# Reading the GIN-domain interface: what a helical minibinder needs against this target

The surface in play is one broad face of a β-sheet, plus the loops along its edge. It is a mixed surface: acidic side chains cluster in one area, a few basic ones sit among them, aromatic and aliphatic patches lie between, and polar asparagines and threonines line the margins. The target is a putative auto-transporter adhesin head GIN domain-containing protein from Bacteroidia, and the sequence may be one domain of it. The binder is a 93-residue helical minibinder that covers this face with its helices 3, 4 and 5.

Everything below, structures and outcomes alike, is computed rather than measured, so real binding could turn out differently.

Target sequence: MKNKIYIFVLLLLTLTSCETLNPFENEGEYMVKRIDLPEISSIKNLNTFKITLVKDEEEFLLLKGGKNIISKASVVISDQNLTINHSHKNNLKIFDLIEAEIHLKELKLITADAPASFSSKGVLSGNRLDIDITSESELIEMKLDLKYDFLDFHSFGTAAGGYEFKGICPTSNYVLNGIINIKASELQSKKVNLAQNGIGEAHVWAENELNVTVYSSGDIYYTGNPDIEISRVQVNNQSPTAKILPE

Starting binder: SVVDELLKILEENIDNAEKFREEVKKILDSLSEEELKELEEEFQKRIEETDDFDEREYLQLTQAQALVVKDEEAFNFLVRSAGKVLPRIRAKQ

This is the structural model for those sequences.
């Protein structure tokens, strides 16, 4: 009796794989579309993407996903700025339905204007990496392996998400607004400057200096043995509660 | 007030952090210890009175710039950060 029920349920599951009941049917057949790129250094997403970043001598974009989603993708290049978007409306809950693998020589700016995940294949490197996480991004996941002289991170308003940075970056700078979890205890820095105006946790590695301005409650954890300076700014007659602790 | 002066100079020099830093140092060096305390209190009051998130952040970043004026990299980073906030404020007007 049980085996016949499981077989029937399994057969029903296979029947529900028709186009109208499969969550991927509106997307079409899986494909990979290659777009050759001029020299770019800045990336912006205006809709949901799973973004993979690759330092490469050859510059190109691979769009991966269902044929119908890829056909609705837009790729705009202006002044070394790559802007990616799509018009697929009914998949906002599953932001990894379209993948963008971006090969470029030196990434200098990420602007997240919509939900996305960002990851690196290998080590991204350069002089300064600037990361802007707008309120419009809503939720970002980020995991980057870095070798930059400088990292500038700025989250806006109600931005949220988890951001993991690894590698080497002698100077790391953060302005944190929203619910932003920074996991940078494996990003070796000499100096960390951090303005905490959010409620998420930040984990950093500072060998020489850790300078913190605190407006809020998001705790800050550090590795290394830095000289520490903390400035606390009273807001609405309340002293901010964020703790700065070794880990 | 000194806060109004700093905000004006920042807006005029948002694309020139080096010039802005020179002006901020000049202003802060001219203030007594009592005037520096008054400046801090006025920033805190203005931040408390401001409900719009972007307008409040702009004030907070300007205050942080003054706190770190001797650290060129930290200062320049906070000026670049304010330059990203300013268009968001203007878009609401």
């Amino acid at each position: 009796m049980k085996n016949k029920i499981y077989i029937f349920v399994l057969l029903l599951l296979t029947l529900t794989s028709c186009e109208t009941l499969n969550p991927f049917e509106n997307e079409g057949e899986y494909m990979v579309k290659r777009i050759d790129l001029p020299e770019i250094s800045s990336i912006k997403n205006l809709n949901t993407f799973k973004i993979t970043l690759v330092k490469d001598e050859e510059e190109f974009l691979l769009l991966k996903g269902g044929k119908n989603i890829i056909s609705k993708a837009s790729v705009v290049i202006s002044d070394q700025n790559l802007t990616i978007n799509h018009s697929h409306k009914n998949n906002l809950k599953i932001f990894d339905l379209i993948e963008a693998e971006i090969h470029l020589k030196e990434l200098k700016l990420i602007t997240a204007d919509a939900p996305a995940s960002f990851s690196s294949k290998g080590v991204l490197s350069g002089n300064r990496l600037d990361i802007d996480i707008t309120s419009e991004s809503e939720l970002i996941e980020m995991k980057l392996d870095l070798k930059y002289d400088f990292l500038d991170f700025h989250s806006f308003g109600t931005a949220a998400g988890g951001y993991e940075f690894k590698g080497i970056c002698p100077t790391s700078n953060y302005v944190l607004n929203g619910i932003i979890n920074i996991k940078a205890s494996e990003l070796q820095s000499k100096k960390v400057n951090l303005a905490q105006n959010g409620i998420g946790e930040a984990h950093v590695w500072a060998e020489n200096e850790l300078n913190v301005t605190v407006y809020s409650s998001g705790d800050i954890y550090y590795t290394g043995n830095p000289d520490i300076e903390i400035s606390r700014v009273q807001v609405n007659n309340q002293s901010p509660t964020a703790k700065i602790l070794p880990e | 007030s000194v806060v109004d002066e700093l905000l004006k100079i920042l807006e005029e020099n948002i694309d020139n952090a080096e010039k802005f830093r020179e002006e901020v140092k000049k202003i802060l060096d001219s203030l007594s210890e009592e005037e520096l305390k008054e400046l801090e209190e006025e920033f805190q009051k203005r931040i408390e009175e401001t409900d719009d998130f972007d307008e409040r952040e702009y004030l907070q970043l300007t205050q942080a710039q003054a706190l770190v004026v001797k650290d060129e990299e930290a200062f320049n980073f906070l000026v670049r950060s304010a330059g990203k906030v300013l268009p968001r404020i203007r878009a609401k007007q």

Each variant is compared with the parent, meaning the best design so far.

## The middle of the sheet and its margins

Start with F77 on helix 5 of the binder. In the parent it packs against target D152, N173, Y174 and V175. The substitution is F to T at position 77. It leaves the binder a much weaker binder, by prediction, so the parent stays. T77 keeps only N173, through packing and a hydrogen bond, and binder L61 and Q63 lose their packing on target V175 and V233. The likely reason is size: threonine is too small to replace the aromatic ring's contact area.

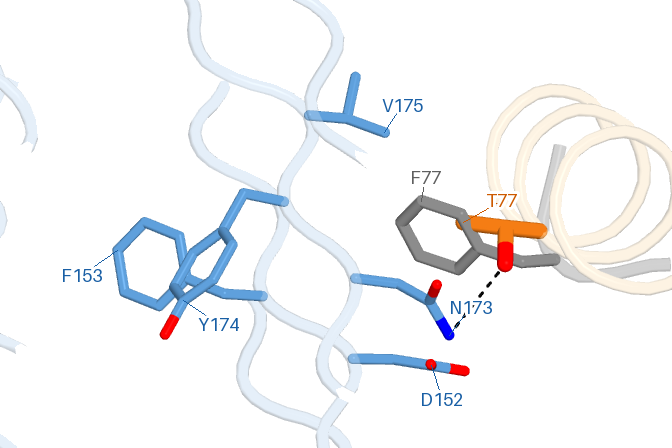
F77T on the binder, with the old side chain in gray, the new one in orange and target residues D152, F153, N173, Y174 and V175 in blue. Each close-up shows one of several predicted models, with close polar atoms joined by dashes; some don't hold up in repeat predictions, and the text doesn't count them.

The next variant pairs E to M at position 48 with E to Y at position 57. Binder E48, on helix 3, packs on target N236; binder E57, on helix 4, hydrogen-bonds to target H154 and N177. In terms of binding the target, the pair presumably makes the binder far inferior to the parent, which is kept. M48 still packs on N236, and Y57 packs on H154, V175 and N177 while keeping the N177 hydrogen bond. Losing the acid at position 57 may matter, but the two substitutions can't be separated here.

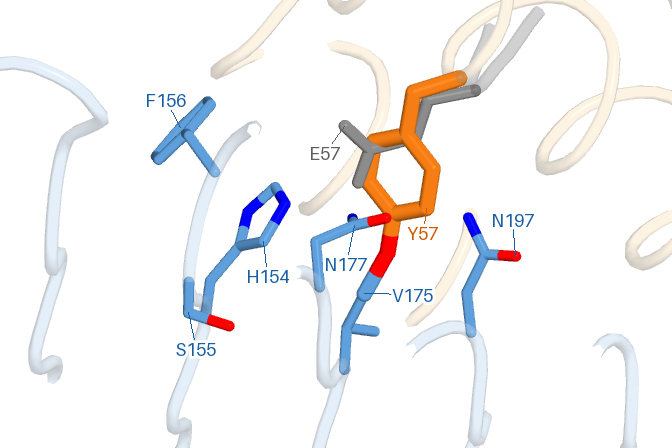
E57Y on the binder, shown with target residues H154, S155, F156, V175, N177 and N197.

Now Q to E at position 63 together with R to I at position 88. Binder Q63 packs on target V233 from helix 4. Binder R88, on helix 5, forms a salt bridge with target E136 and packs on target F156. The entry for this pair lists its predicted effect on binding as unfavorable, and the parent carries on. E63 still packs on V233 and I88 still packs on F156, but the salt bridge is gone. An uncharged side chain opposite E136 is a plausible part of the cost, though Q63E came along with it.

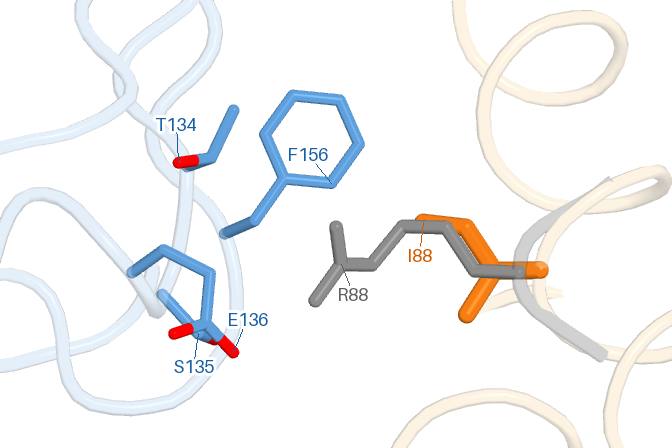
R88I on the binder, shown with target residues T134, S135, E136 and F156.

## The acidic patch under K84

Binder K84 sits on helix 5, making salt bridges with target D130 and D132 and packing on D132 and F156. Binder Q60, on helix 4, hydrogen-bonds to target N197 with its side chain and to target Y215 through its backbone, and also packs on Y215. The variant changes Q to N at position 60 and K to T at position 84. Against the parent, it likely loses on binding, and by a wide margin, so neither change is carried forward. The model doesn't settle on a reliable placement, which leaves no new contacts to interpret. Removing the positive charge that faces two aspartates is a reasonable suspect, but this pair alone can't show it.

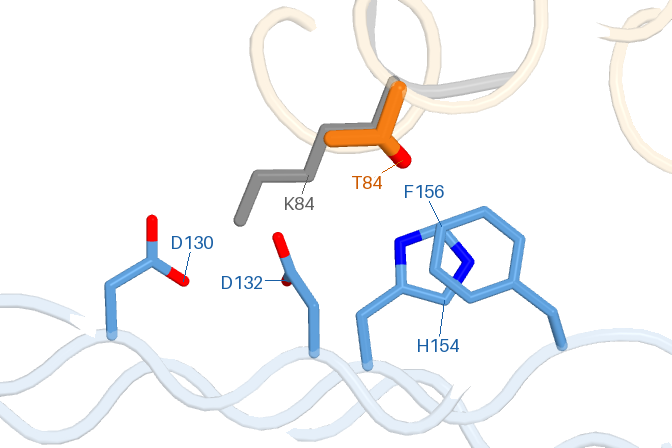
K84T, with the variant laid onto the earlier design's pose, near target residues D130, D132, H154 and F156.

The following variant changes K84 alone, K to E, with the same old contacts at stake. The K84E form of the binder is predicted to grip the target far less tightly, and the parent remains in place. Again there is no dependable pose to read. Here the likely reason is simple: a negative side chain would face target D130 and D132, so attraction becomes repulsion.

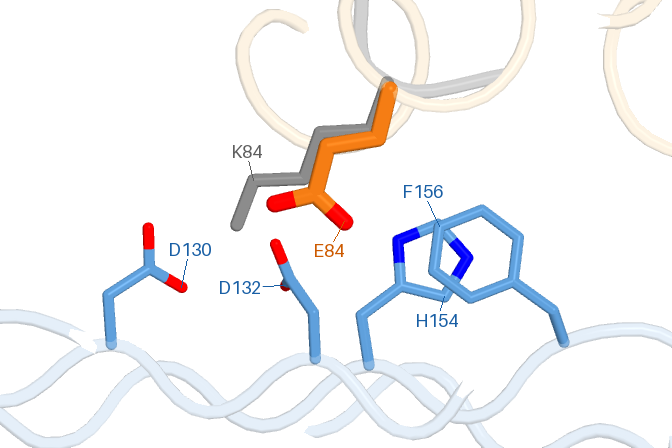
K84E, with the variant laid onto the earlier design's pose, near target residues D130, D132, H154 and F156.

## Along helix 4 and across to helix 5

This variant combines A to Y at position 64 with R to N at position 80. Binder A64 only grazes target Y215. Binder R80, on helix 5, has a salt bridge with target D152 but also sits near target R128, a like charge. The double substitution leaves the binder a far weaker binder in the model, and the parent is retained. The predicted pose itself changes: Y64 packs on target E138 and A160 and hydrogen-bonds to the backbone of T158, while N80 has no lasting target contact. A bulky tyrosine in place of a small alanine may be hard to fit in the original arrangement, but the contribution of R80N is unresolved.

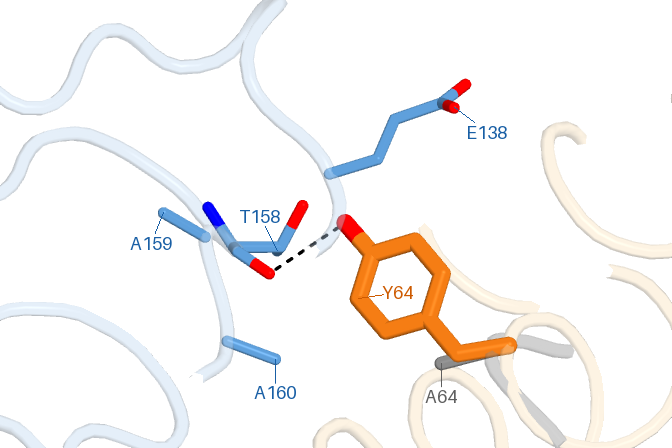
A64Y, with the old binder laid onto the new pose, near target residues E138, T158, A159 and A160.

Next is Q to A at position 65, also on helix 4. In the parent, this glutamine makes no lasting contact with the target. In terms of binding the target, Q65A presumably makes the binder superior to the parent, so it is carried forward and becomes part of the new parent. A65 doesn't touch the target either, and the contacts don't explain the gain.

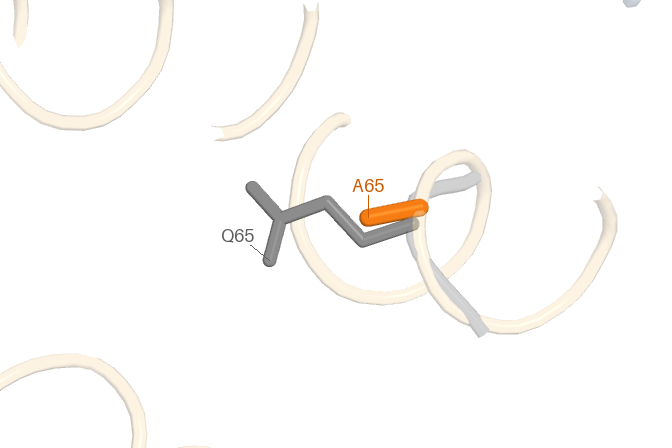
Q65A on the binder, where no target residue is close enough to be drawn.

With A65 in place, the next variant changes R to Y at position 56 and E to Q at position 57. Binder R56 has no steady target contact; E57 still hydrogen-bonds to target H154 and N177. The entry for this pair lists its predicted effect on binding as strongly unfavorable, and the parent is unchanged. Y56 gains a hydrogen bond to target N197, but Q57 is left with only slight contacts to H154, F156, G157 and N177, and binder K84 loses its packing on F156. The weaker hold at position 57 probably contributes, with R56Y an open question.

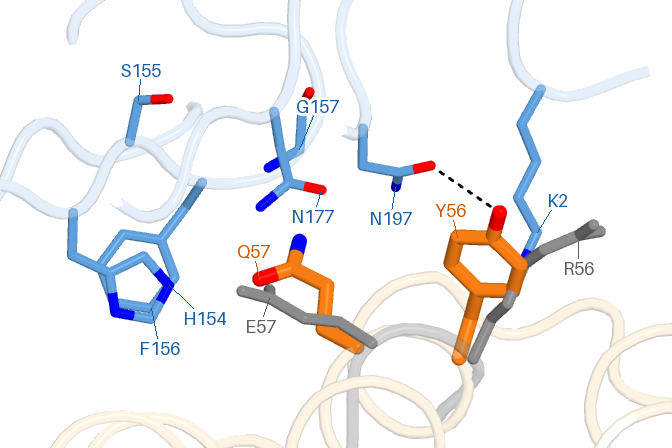
E57Q and R56Y on the binder, shown with target residues K2, H154, S155, F156, G157, N177 and N197.

Another pair follows: E to D at position 57 and L to F at position 78. The old E57 contacts are those same two hydrogen bonds, while binder L78, on helix 5, lightly touches target V175. Against the parent, this pair likely loses on binding, heavily, and is dropped. No trustworthy pose comes out, so the contacts can't say which substitution is responsible.

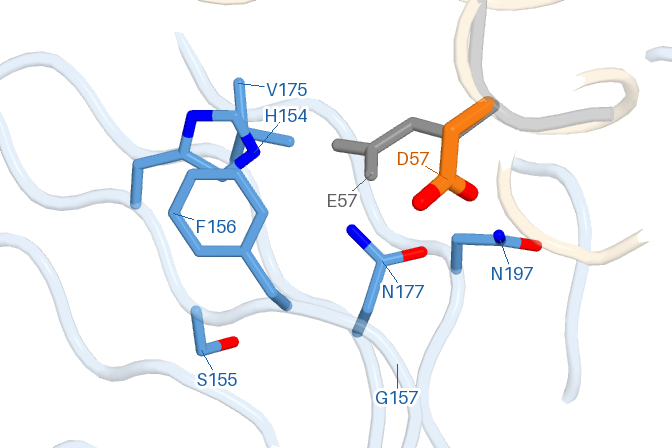
E57D, with the variant laid onto the earlier design's pose, near target residues H154, S155, F156, G157, V175, N177 and N197.

Then L to D at position 61 with R to S at position 88. Binder L61 packs on target V175 from helix 4, and R88 has its salt bridge with target E136 and its packing on F156. This form of the binder is predicted to grip the target less tightly, and the parent holds its place. D61 only skims H154 and V175, and S88 makes no lasting contact. Binder S81 picks up a hydrogen bond to H154, while E57 loses the one to N177. A charged side chain suits the neighborhood of V175 poorly, and the R88 contacts vanish too, so both changes may share the cost.

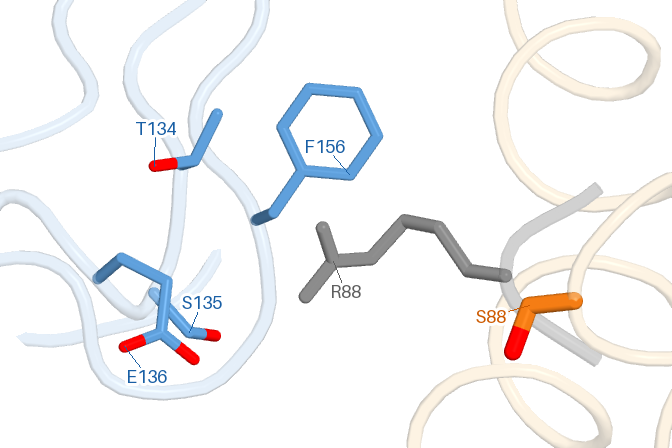
R88S on the binder, shown with target residues T134, S135, E136 and F156.

## The polar margin: helix 3, the end of helix 4 and the loop

Two substitutions come together here: Q to S at position 44 and V to N at position 68. Binder Q44, on helix 3, packs on target Q234. Binder V68, near the end of helix 4, has no steady target contact. The pair leaves the binder a stronger binder, according to the prediction, and both changes enter the new parent. S44 hydrogen-bonds to the backbone of Q234, N68 hydrogen-bonds to target N211 and T213, and binder E48 gains a hydrogen bond to target N236. Polar side chains finding polar partners is a sensible reading, but the pair doesn't show how the gain is divided.

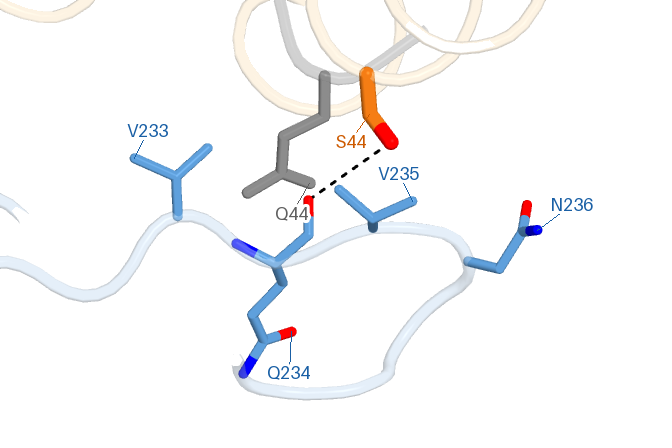
Q44S on the binder, shown with target residues V233, Q234, V235 and N236.

From this new parent, the next variant takes E to D at position 57 and D to N at position 71. E57 has its hydrogen bonds to target H154 and N177; D71, in the loop before helix 5, forms a salt bridge with target K191 while sitting near E209, a like charge. In terms of binding the target, the pair presumably makes the binder on par with the parent, which stays. D57 keeps both hydrogen bonds, and N71 has only faint contacts with N193, E209 and N211. Several neighboring contacts are lost, including E48 to N236. Aspartate retains the acid at position 57, which may help explain the tolerance.

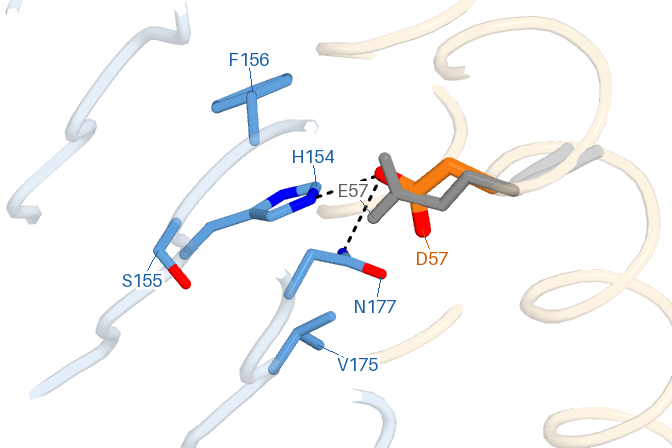
E57D on the binder, shown with target residues H154, S155, F156, V175 and N177.

## Helix 5 over the mixed-charge strands

Binder E73 packs on target F150 and T171 and hydrogen-bonds to N173, but it also sits near D152, a like charge. The substitution is E to A at position 73. The entry for E73A lists its predicted effect on binding as null, so the parent continues. A73 merely brushes K191 and N193, and binder A74 loses its packing on N193. Relief from the nearby D152 may offset the lost contacts.

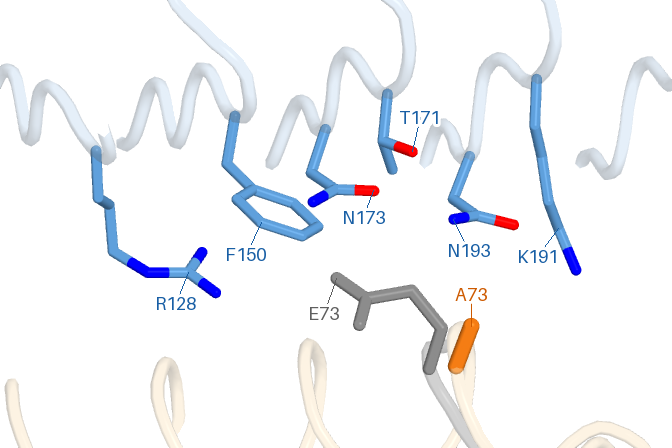
E73A on the binder, shown with target residues R128, F150, T171, N173, K191 and N193.

One turn or so further along, binder R80 pairs with target D152 while sitting close to target R128. This variant is R to K at position 80. Against the parent, R80K likely ties on binding, and the parent keeps R80. K80 retains the salt bridge with D152, adds one with D130, and packs on D152, with R128 still close by. The positive charge is preserved, which fits the unchanged outcome.

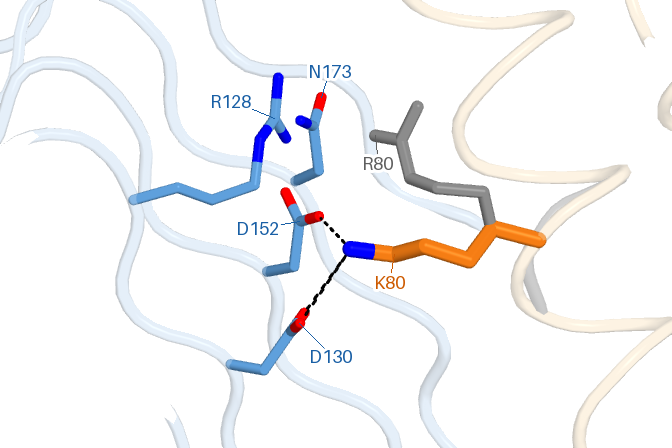
R80K on the binder, shown with target residues R128, D130, D152 and N173.

## Helices 4 and 3, facing H154 and N236

Next come E to Q at position 57 and L to E at position 67. E57 hydrogen-bonds to target H154 and N177, and binder L67 lightly touches target T213, S231 and V233. This form of the binder is predicted to grip the target much less tightly, so the parent is kept. Q57 retains only the H154 hydrogen bond, and E67 has the same light contacts as before. Elsewhere, Q63 loses its hydrogen bond to Y215 and N68 loses the one to T213. Losing the negative charge at position 57 may hurt, but L67E could be as much to blame.

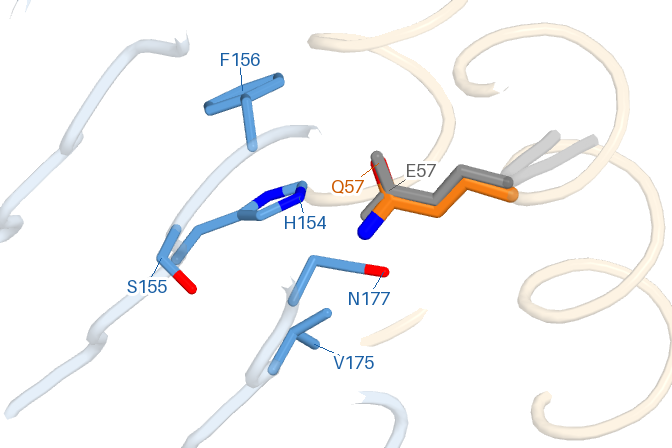
E57Q on the binder, shown with target residues H154, S155, F156, V175 and N177.

This variant joins L to K at position 36 with E to D at position 48, both on helix 3. L36 has no steady target contact, and E48 hydrogen-bonds to target N236. The pair leaves the binder an equally good binder, as far as the model can tell, and the parent stands. K36 still has no lasting contact; D48 keeps the N236 hydrogen bond and packs on V235. The shorter acid evidently still reaches its polar partner.

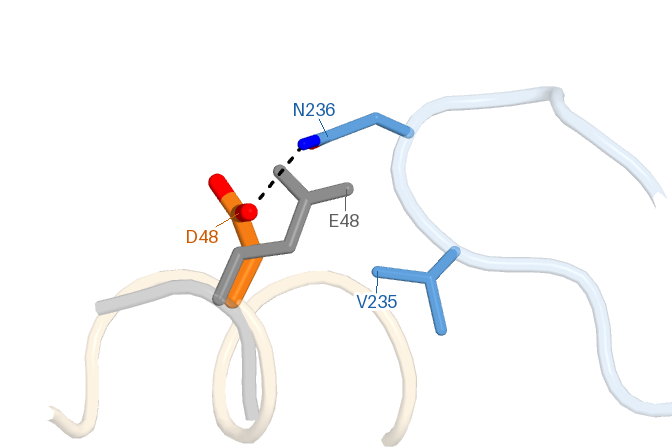
E48D on the binder, shown with target residues V235 and N236.

The same glutamate is then changed alone, E to S at position 48, with the N236 hydrogen bond at stake. In terms of binding the target, E48S presumably makes the binder on par with the parent, and E48 is retained. S48 packs on N236 without the hydrogen bond, binder I47 gains packing on target V235, and Q63 loses its packing on V233. A small polar side chain seems adequate at this margin.

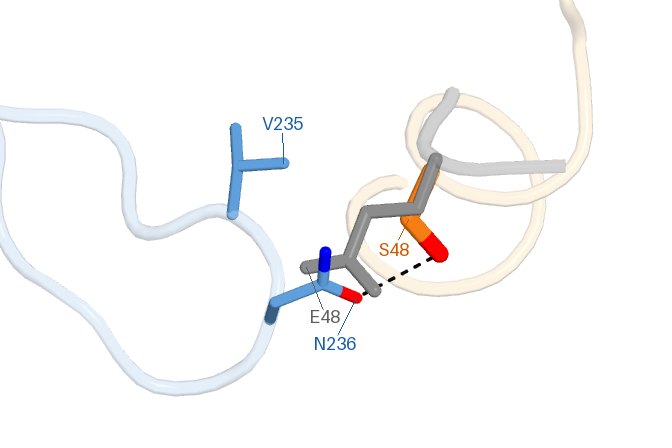
E48S on the binder, shown with target residues V235 and N236.

## From the G157 loop to the acidic pair

Here F to L at position 53 is combined with K to I at position 84. Binder F53, on helix 4, packs on target G157 and T158; K84 has its salt bridges with D130 and D132 and its packing on D132 and F156. The entry for this pair lists its predicted effect on binding as strongly unfavorable, and the parent is kept. L53 still packs on G157 but not T158, and I84 still packs on F156 but has no salt bridges. Isoleucine can't answer the two aspartates' charge, a likely factor, while the share due to F53L is unknown.

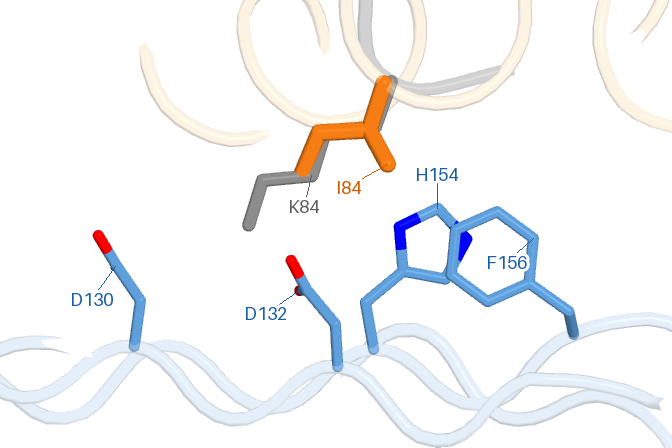
K84I on the binder, shown with target residues D130, D132, H154 and F156.

## The resulting design

The overall best is the parent carrying Q44S, Q65A and V68N. It is predicted to bind better than the starting design.

Final binder: SVVDELLKILEENIDNAEKFREEVKKILDSLSEEELKELEEEFSKRIEETDDFDEREYLQLTQAAALNVKDEEAFNFLVRSAGKVLPRIRAKQ

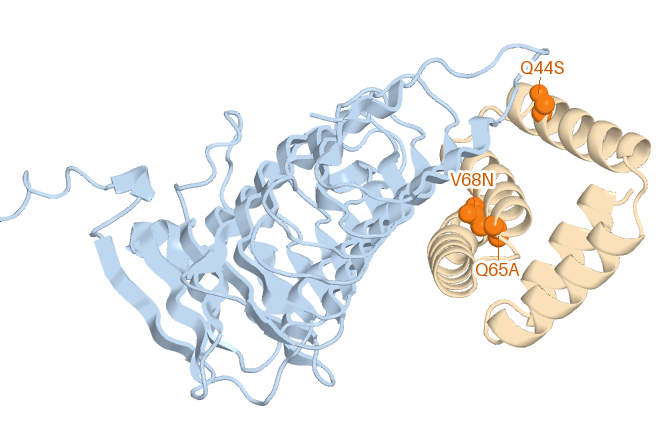
The whole final complex, with the target in pale blue, the binder in pale orange and the side chains that differ from the start as orange spheres.

## What this target wants from a binder

The predictions favor a positive side chain over target D130 and D132. K84 fills that role, and every variant that removes its charge falls far behind, including K84E on its own. Keep a lysine there, and avoid an acid above all.

They also favor a large aromatic at position 77, over D152, N173, Y174 and V175; threonine alone is costly. L61 seems to want to stay aliphatic beside V175, and R88 to stay positive near E136, but neither was tested alone.

At position 57, facing H154 and N177, an acid looks safest. Both glutamine variants and the tyrosine variant do badly, always with a companion change. Aspartate ties in one pairing and fails in another, so it is possible rather than proven. At position 80, arginine and lysine look interchangeable near D152; asparagine appears only alongside the disruptive A64Y pairing.

The margins are more forgiving. Position 48 accepts glutamate or serine near N236, and aspartate also holds up alongside L36K. E73 can become alanine without a predicted loss. The S44 and N68 pair suggests that small polar side chains suit the edge near Q234, N211 and T213, though their separate shares are unknown. Finally, Q65A is a reminder that a position without target contacts can still matter to the prediction, even when the contacts offer no reason.